The target was a Cupin 2 conserved barrel domain protein from Actinomycetota.

Target sequence: MKSGSTNDLEYRFGDHGPAYVIRDPSSEIGVLRLRPGDDMTNHIHHFCDESFIVLEGSATLWVGCERRYLLGVGDVYRCSPGEMHYFVNETDAPFRMVFVKSPASPGDTVNLPWTPGQPAPHVPETPAL

Starting minibinder sequence: GPEPTPEDREASDAFFRFLYSLYMMNIEAFVAPGDIARKEELAGRVQEIMASYADALLAAYAAGDGERVLEVQLAAADEIQGLLEKELGRKRL

Computed backbone of the complex, before any changes:
Amino acid sequence: MKSGSTNDLEYRFGDHGPAYVIRDPSSEIGVLRLRPGDDMTNHIHHFCDESFIVLEGSATLWVGCERRYLLGVGDVYRCSPGEMHYFVNETDAPFRMVFVKSPASPGDTVNLPWTPGQPAPHVPETPAL
Amino acid sequence: GPEPTPEDREASDAFFRFLYSLYMMNIEAFVAPGDIARKEELAGRVQEIMASYADALLAAYAAGDGERVLEVQLAAADEIQGLLEKELGRKRL
């Protein structure tokens, strides 16, 4: 049995970014915090699903550089392997969400820089293992 | 400690080939197409980080210690991530 909390986390960048709570072979569970105006680089994962559960505030999620979703507390989303996702907090309050990557996939993040108004980047093929 | 098997060595090598491939895609995404020297510099630094974890990863495989394998894999990935955030001007990924 493992346990943790979504409260009082030490985020990667001090007061924002990801903070991991539980990491084992079945999943990596953490919290993303975005301050007003923060974004998270558009990216994919090749070998895991990533679920998102909003804890606090609101933000915008872009999927595939095309579909736009307004996120609020209690909303649940999941991206499949290869689906680009881009988060931005365009509000004046903090945003926090749980993310769950399943299964754990160390290093499985490919950044594909993009912001709204740009053409979508090419999504690379899944590497052979 | 236990001696690594050929299967242990292949598992370790496969992880580092995978990791290298993914981080080369990241470097390609952020570095100007004509700046070959910058790409080669960052690639070399990624390889140095991976090399610094190779003995620990192989030992973890040889011990059959799946939690230690994951711990070493995550540490290597996190360190490369930190390098690229620093060098390419990204604050988070």

All structures and effects on binding were computed rather than measured, with each outcome reflecting how a predicted interface was rated.

## Variant 1: R90V

R90V came out far ahead of the starting design in the prediction and became the template. Arg90, in the binder's C-terminal loop, had only grazed target Thr41, whereas valine rested against target Asn111. Binder Lys91 gained a backbone hydrogen bond with target Thr41, and binder Leu22 and Met25 reached target Pro127, although binder Ala29 left target Pro113. The compact side chain may have let the loop settle closer.

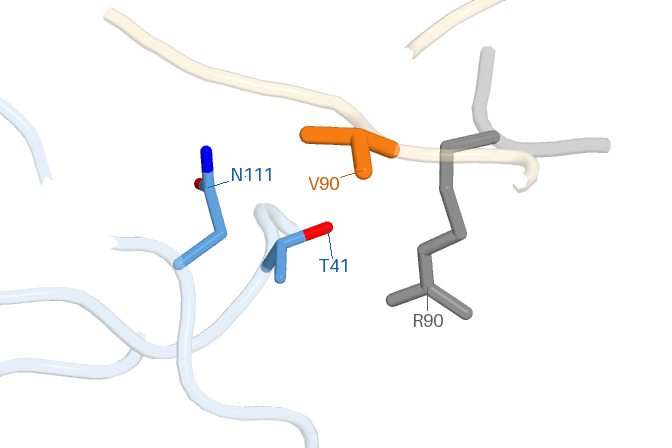
R90V with target Thr41 and Asn111, showing the old side chain in gray, the new one in orange and target residues in blue. Here and below, any dashes link polar atoms that lie close in one sampled model; a bond that most other predictions lack is treated as absent in the text.

## Variant 2: N26I

N26I, in helix 1, ranked far lower than the template and was dropped. Asn26 had hydrogen-bonded to the backbone of target Thr109 and Asn111 and to the Asn111 side chain, while touching Val110. With isoleucine, the binder could not be placed reliably, probably because a hydrocarbon side chain cannot replace the amide's hydrogen bonds.

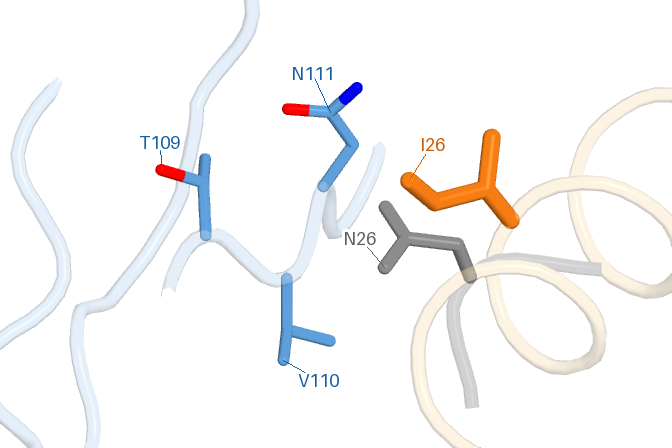
N26I with target Thr109, Val110 and Asn111.

## Variant 3: D78L

The predicted effect of D78L, in helix 3, was strongly negative, so aspartate stayed. Asp78 had formed a salt bridge with target Arg23, and the leucine variant gave no dependable binding geometry. Depriving the arginine of its negative partner was a likely cause.

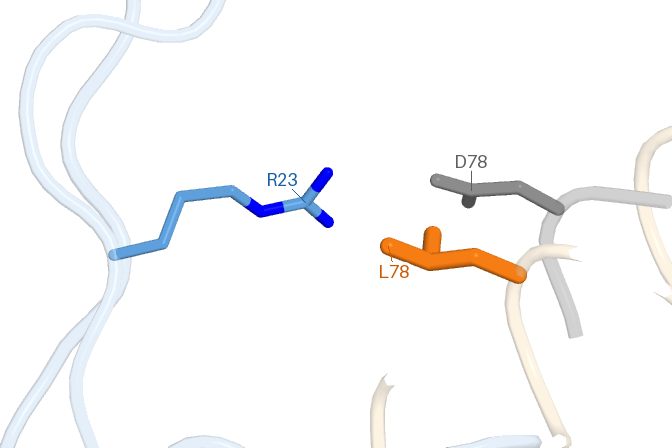
D78L with target Arg23.

## Variant 4: M25F

M25F, in helix 1, came out behind in the prediction and was set aside. Met25 had lain against target Val110, Pro124 and Pro127. Phenylalanine traded Pro127 for Leu112, and binder Leu22 also lost Pro127, while binder Leu70 gained target Ala104. The rigid ring may have fitted this proline-rich stretch less well than a flexible chain.

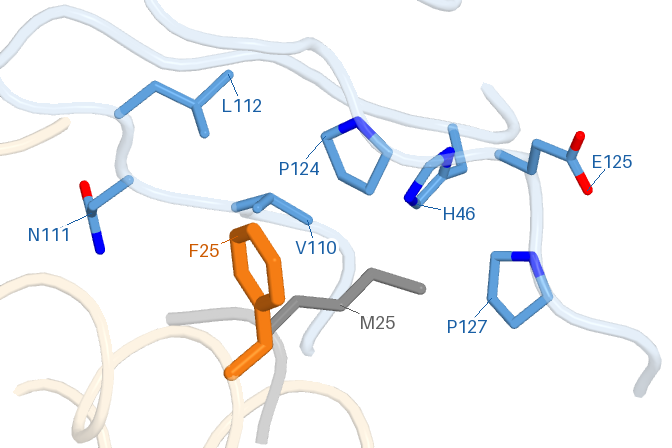
M25F with nearby target residues, including Val110, Leu112, Pro124 and Pro127.

## Variant 5: A77L

A77L, in helix 3, was predicted to weaken binding greatly and was not kept. Ala77 had just brushed target Pro106 and Gly107, and leucine left the binder's placement uncertain. A branched side chain may have been hard to accommodate so near this target loop.

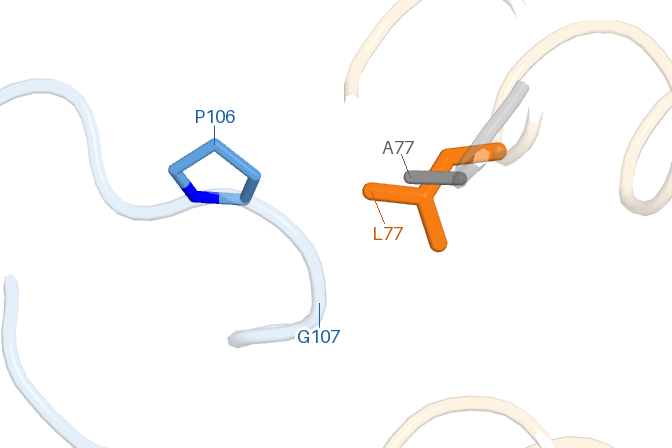
A77L with target Pro106 and Gly107.

## Variant 6: L70S

With L70S, in helix 3, the design ranked much lower, and the template stood. Leu70 had spanned target Asp24, Pro25 and Pro106, but serine reached only Pro25. It was apparently too small to bridge these target loops.

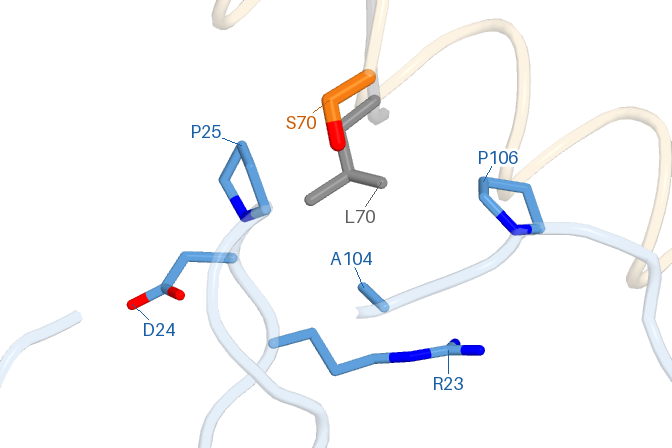
L70S with target Arg23, Asp24, Pro25, Ala104 and Pro106.

## Variant 7: F18L

F18L, in helix 1, was superior by the score and entered the template. Leucine kept the ring's contacts with target Phe47, Pro127 and Leu129 but no longer touched Asp108, and binder Leu70 gained target Ala104. The smaller residue plausibly covered the hydrophobic patch without crowding the charged aspartate.

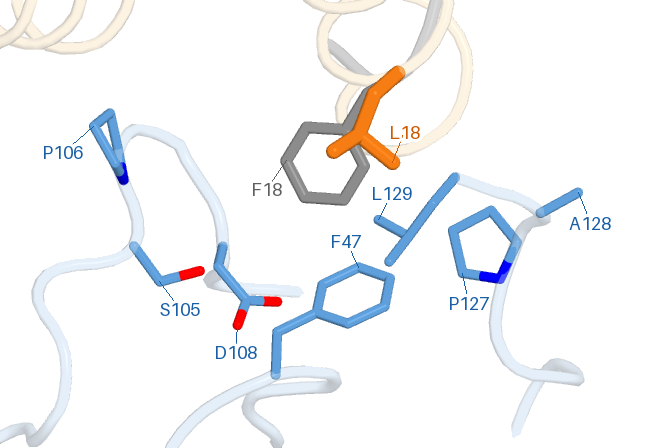
F18L with nearby target residues, including Phe47, Asp108, Pro127 and Leu129.

## Variant 8: M25Q

M25Q was predicted to strengthen binding and was carried forward. Glutamine preserved methionine's packing against target Val110 and Pro124, gave up Pro127, and hydrogen-bonded to target His46 and the Glu125 backbone. Along helix 1, binder Ser21 now met target Pro127, and binder Ala29 met target Leu112. The site seemed to suit a slender chain with a polar tip.

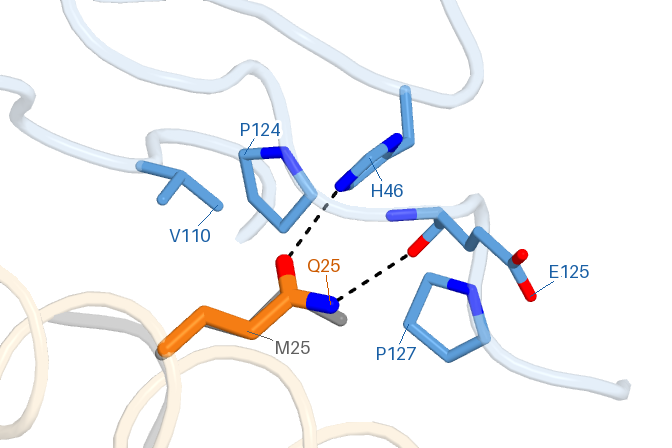
M25Q with target His46, Val110, Pro124, Glu125 and Pro127.

## Variant 9: Y23M

The predicted effect of Y23M, in helix 1, was positive, and the mutation joined the template. Both side chains touched target Gly107, so the local contact did not explain the gain. Elsewhere, binder Phe30, Gln81 and Val90 picked up target Leu112, Gly107 and Thr41, respectively. Binder Ala29 and Glu85 lost their packing against target Leu112 and Arg12, and the backbone of binder Leu93 lost a hydrogen bond to target Lys101. A small shift across the interface may have been responsible.

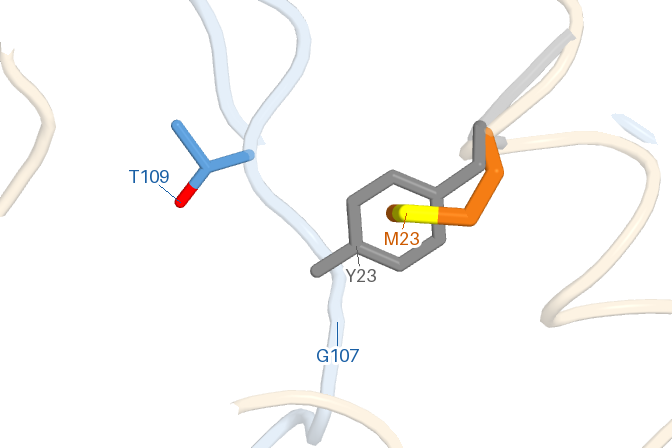
Y23M with target Gly107 and Thr109.

## Variant 10: A77Y

A77Y was inferior by the score, and alanine remained. Ala77 had touched target Pro106, and tyrosine extended to Gly107 as well. However, binder Asp78 switched its salt bridge from target Arg23 to Arg12, and binder Gln81 moved from Gly107 to Arg12. Binder Phe30 lost target Leu112, and binder Arg92 approached the like-charged target Lys101. Added bulk seemed to disturb the seating of helix 3, though size alone could not explain why leucine had cost more on an earlier template.

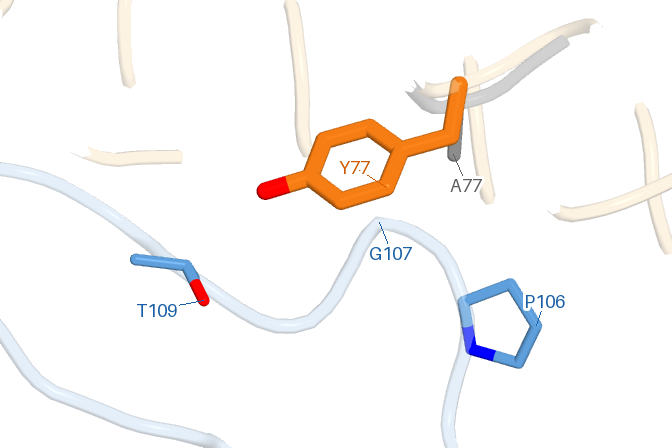
A77Y with target Pro106, Gly107 and Thr109.

## Variant 11: K86G

K86G, in helix 3, ranked about level with the template and was not adopted. Neither lysine nor glycine made lasting contact with the target, consistent with a position outside the interface.

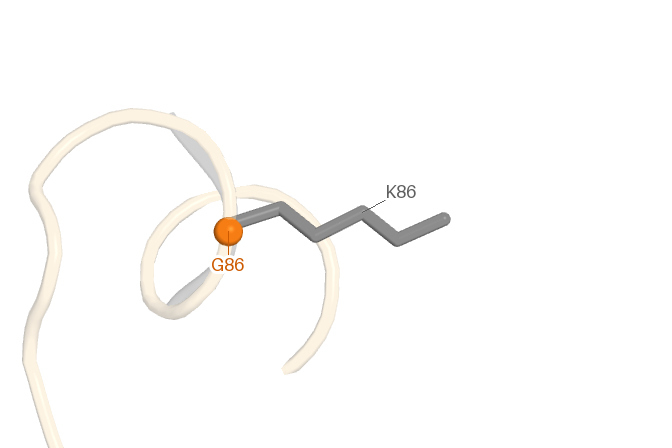
K86G, with no target residue near enough to be drawn.

## Variant 12: L70H

L70H left the prediction essentially unchanged, so leucine stayed. Histidine retained the packing against target Asp24, Pro25 and Pro106, lost Ala104, and hydrogen-bonded to the Asp24 backbone. Binder Phe15 and Leu18 lost target Pro106 and Leu129, respectively. Unlike serine, histidine still spanned the site, and its new bond may have offset the losses.

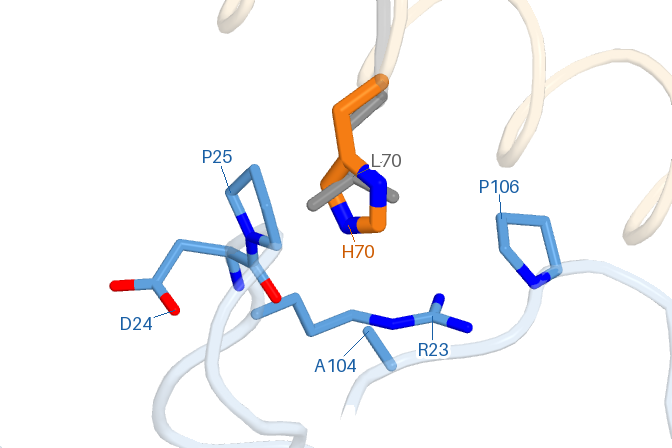
L70H with target Arg23, Asp24, Pro25, Ala104 and Pro106.

## Variant 13: Q73L

Q73L, in helix 3, fell far behind in the prediction and was discarded. Gln73 had rested against target Pro106, and no trustworthy arrangement of the complex emerged with leucine. That packing contact alone did not explain so large a drop, although glutamine's shape or polarity may have mattered.

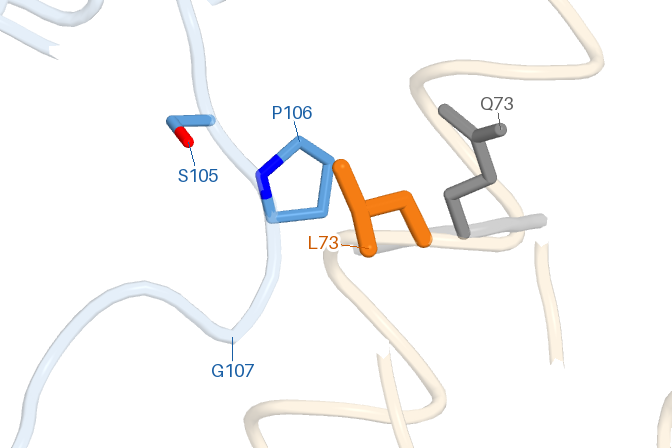
Q73L, superimposed on the template's pose, with target Ser105, Pro106 and Gly107.

## Variant 14: L70I

The predicted effect of L70I was neutral, and the template was retained. Isoleucine covered target Asp24, Pro25 and Pro106 but missed Ala104, while binder Glu67 came near the like-charged Asp24. As with histidine, reaching across the site appeared to be enough.

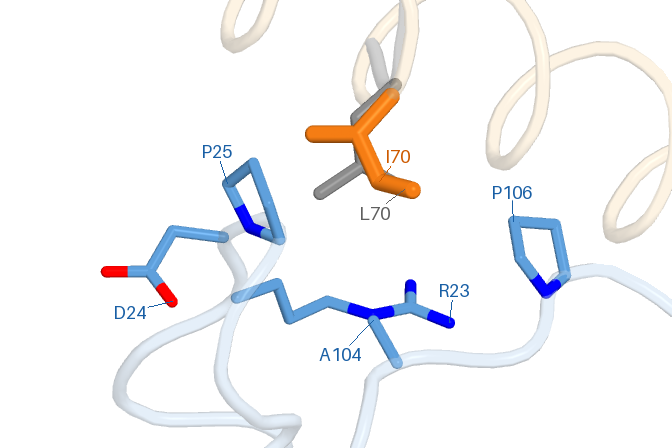
L70I with target Arg23, Asp24, Pro25, Ala104 and Pro106.

## Variant 15: K91R

K91R, in the C-terminal loop, roughly tied with the template and was not taken forward. Arginine kept the hydrogen bonds to target Thr41 and the Asp39 backbone, but lost lysine's salt bridge with Asp39 and its packing against Phe13 and Met40. Binder Ala29 regained target Leu112. The retained hydrogen bonds may have mattered more than the lost contacts.

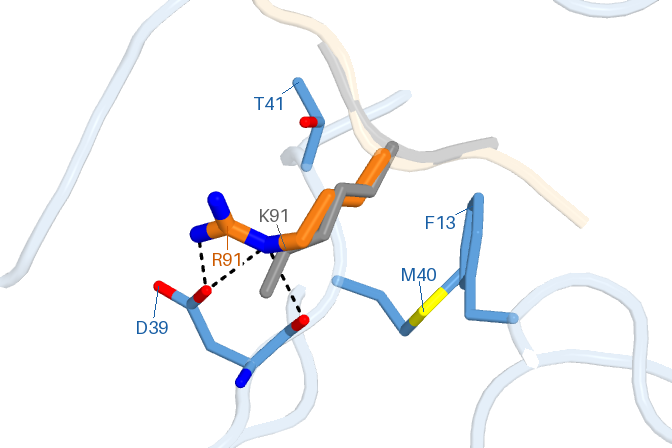
K91R with target Phe13, Asp39, Met40 and Thr41.

## Variant 16: R92N

R92N, in the same loop, made no clear difference to the ranking, so arginine stayed. Arg92 had lain against the like-charged target Arg12 and hydrogen-bonded to it through its own backbone. Asparagine instead touched target Met40 and His43 and hydrogen-bonded to His43, Asn111 and the Thr41 backbone. Binder Ala29 replaced Phe30 against target Leu112, while binder Gln81 and Val90 lost target Gly107 and Thr41. Gains and losses may have cancelled.

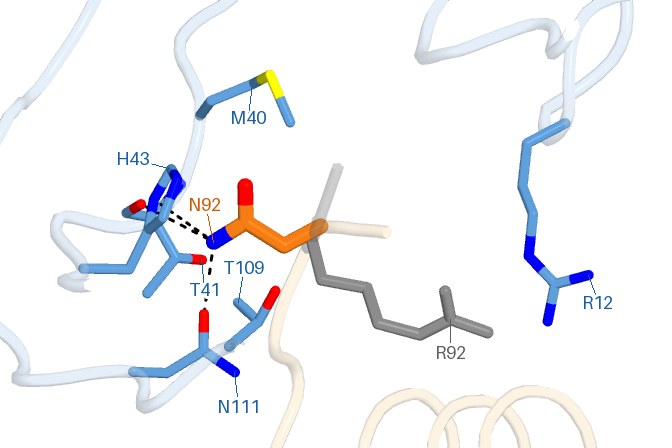
R92N with target Arg12, Met40, Thr41, His43, Thr109 and Asn111.

## Final design

The best design was variant 9, which carried F18L/Y23M/M25Q/R90V. It ranked far higher than the start, and its interface was predicted with confidence.

Final sequence: GPEPTPEDREASDAFFRLLYSLMMQNIEAFVAPGDIARKEELAGRVQEIMASYADALLAAYAAGDGERVLEVQLAAADEIQGLLEKELGVKRL

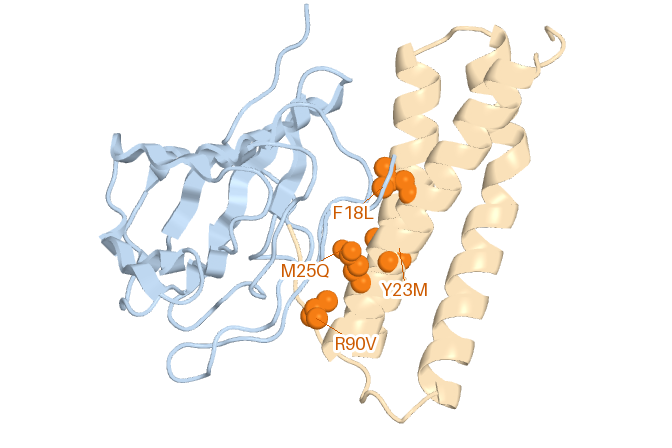
The final complex, with the target in pale blue, the binder in pale orange and the side chains of F18L/Y23M/M25Q/R90V as orange spheres.

## What the predictions favored

On binder helix 1, the predictions favored amides that could hydrogen-bond to target loops: Asn26 for target Thr109 and Asn111, and Gln25 for target His46 and Glu125. Leucine was preferred at position 18, against target Phe47, Pro127 and Leu129, and methionine at 23. The aromatic residues compared at 18, 23 and 25 all ranked lower.

On helix 3, they favored acidic Asp78 opposite target Arg23, with Gln73 and a small Ala77 beside target Pro106. Position 70 needed enough bulk to reach from target Pro25 to Pro106, which leucine, isoleucine and histidine all supplied.

In the binder's C-terminal loop, compact valine was strongly preferred to arginine at 90, while 91 and 92 tolerated the polar replacements tried. The changes most clearly to avoid were aliphatic replacements for binder Asn26, Gln73 or Asp78, added bulk at 77, and a side chain as small as serine at 70.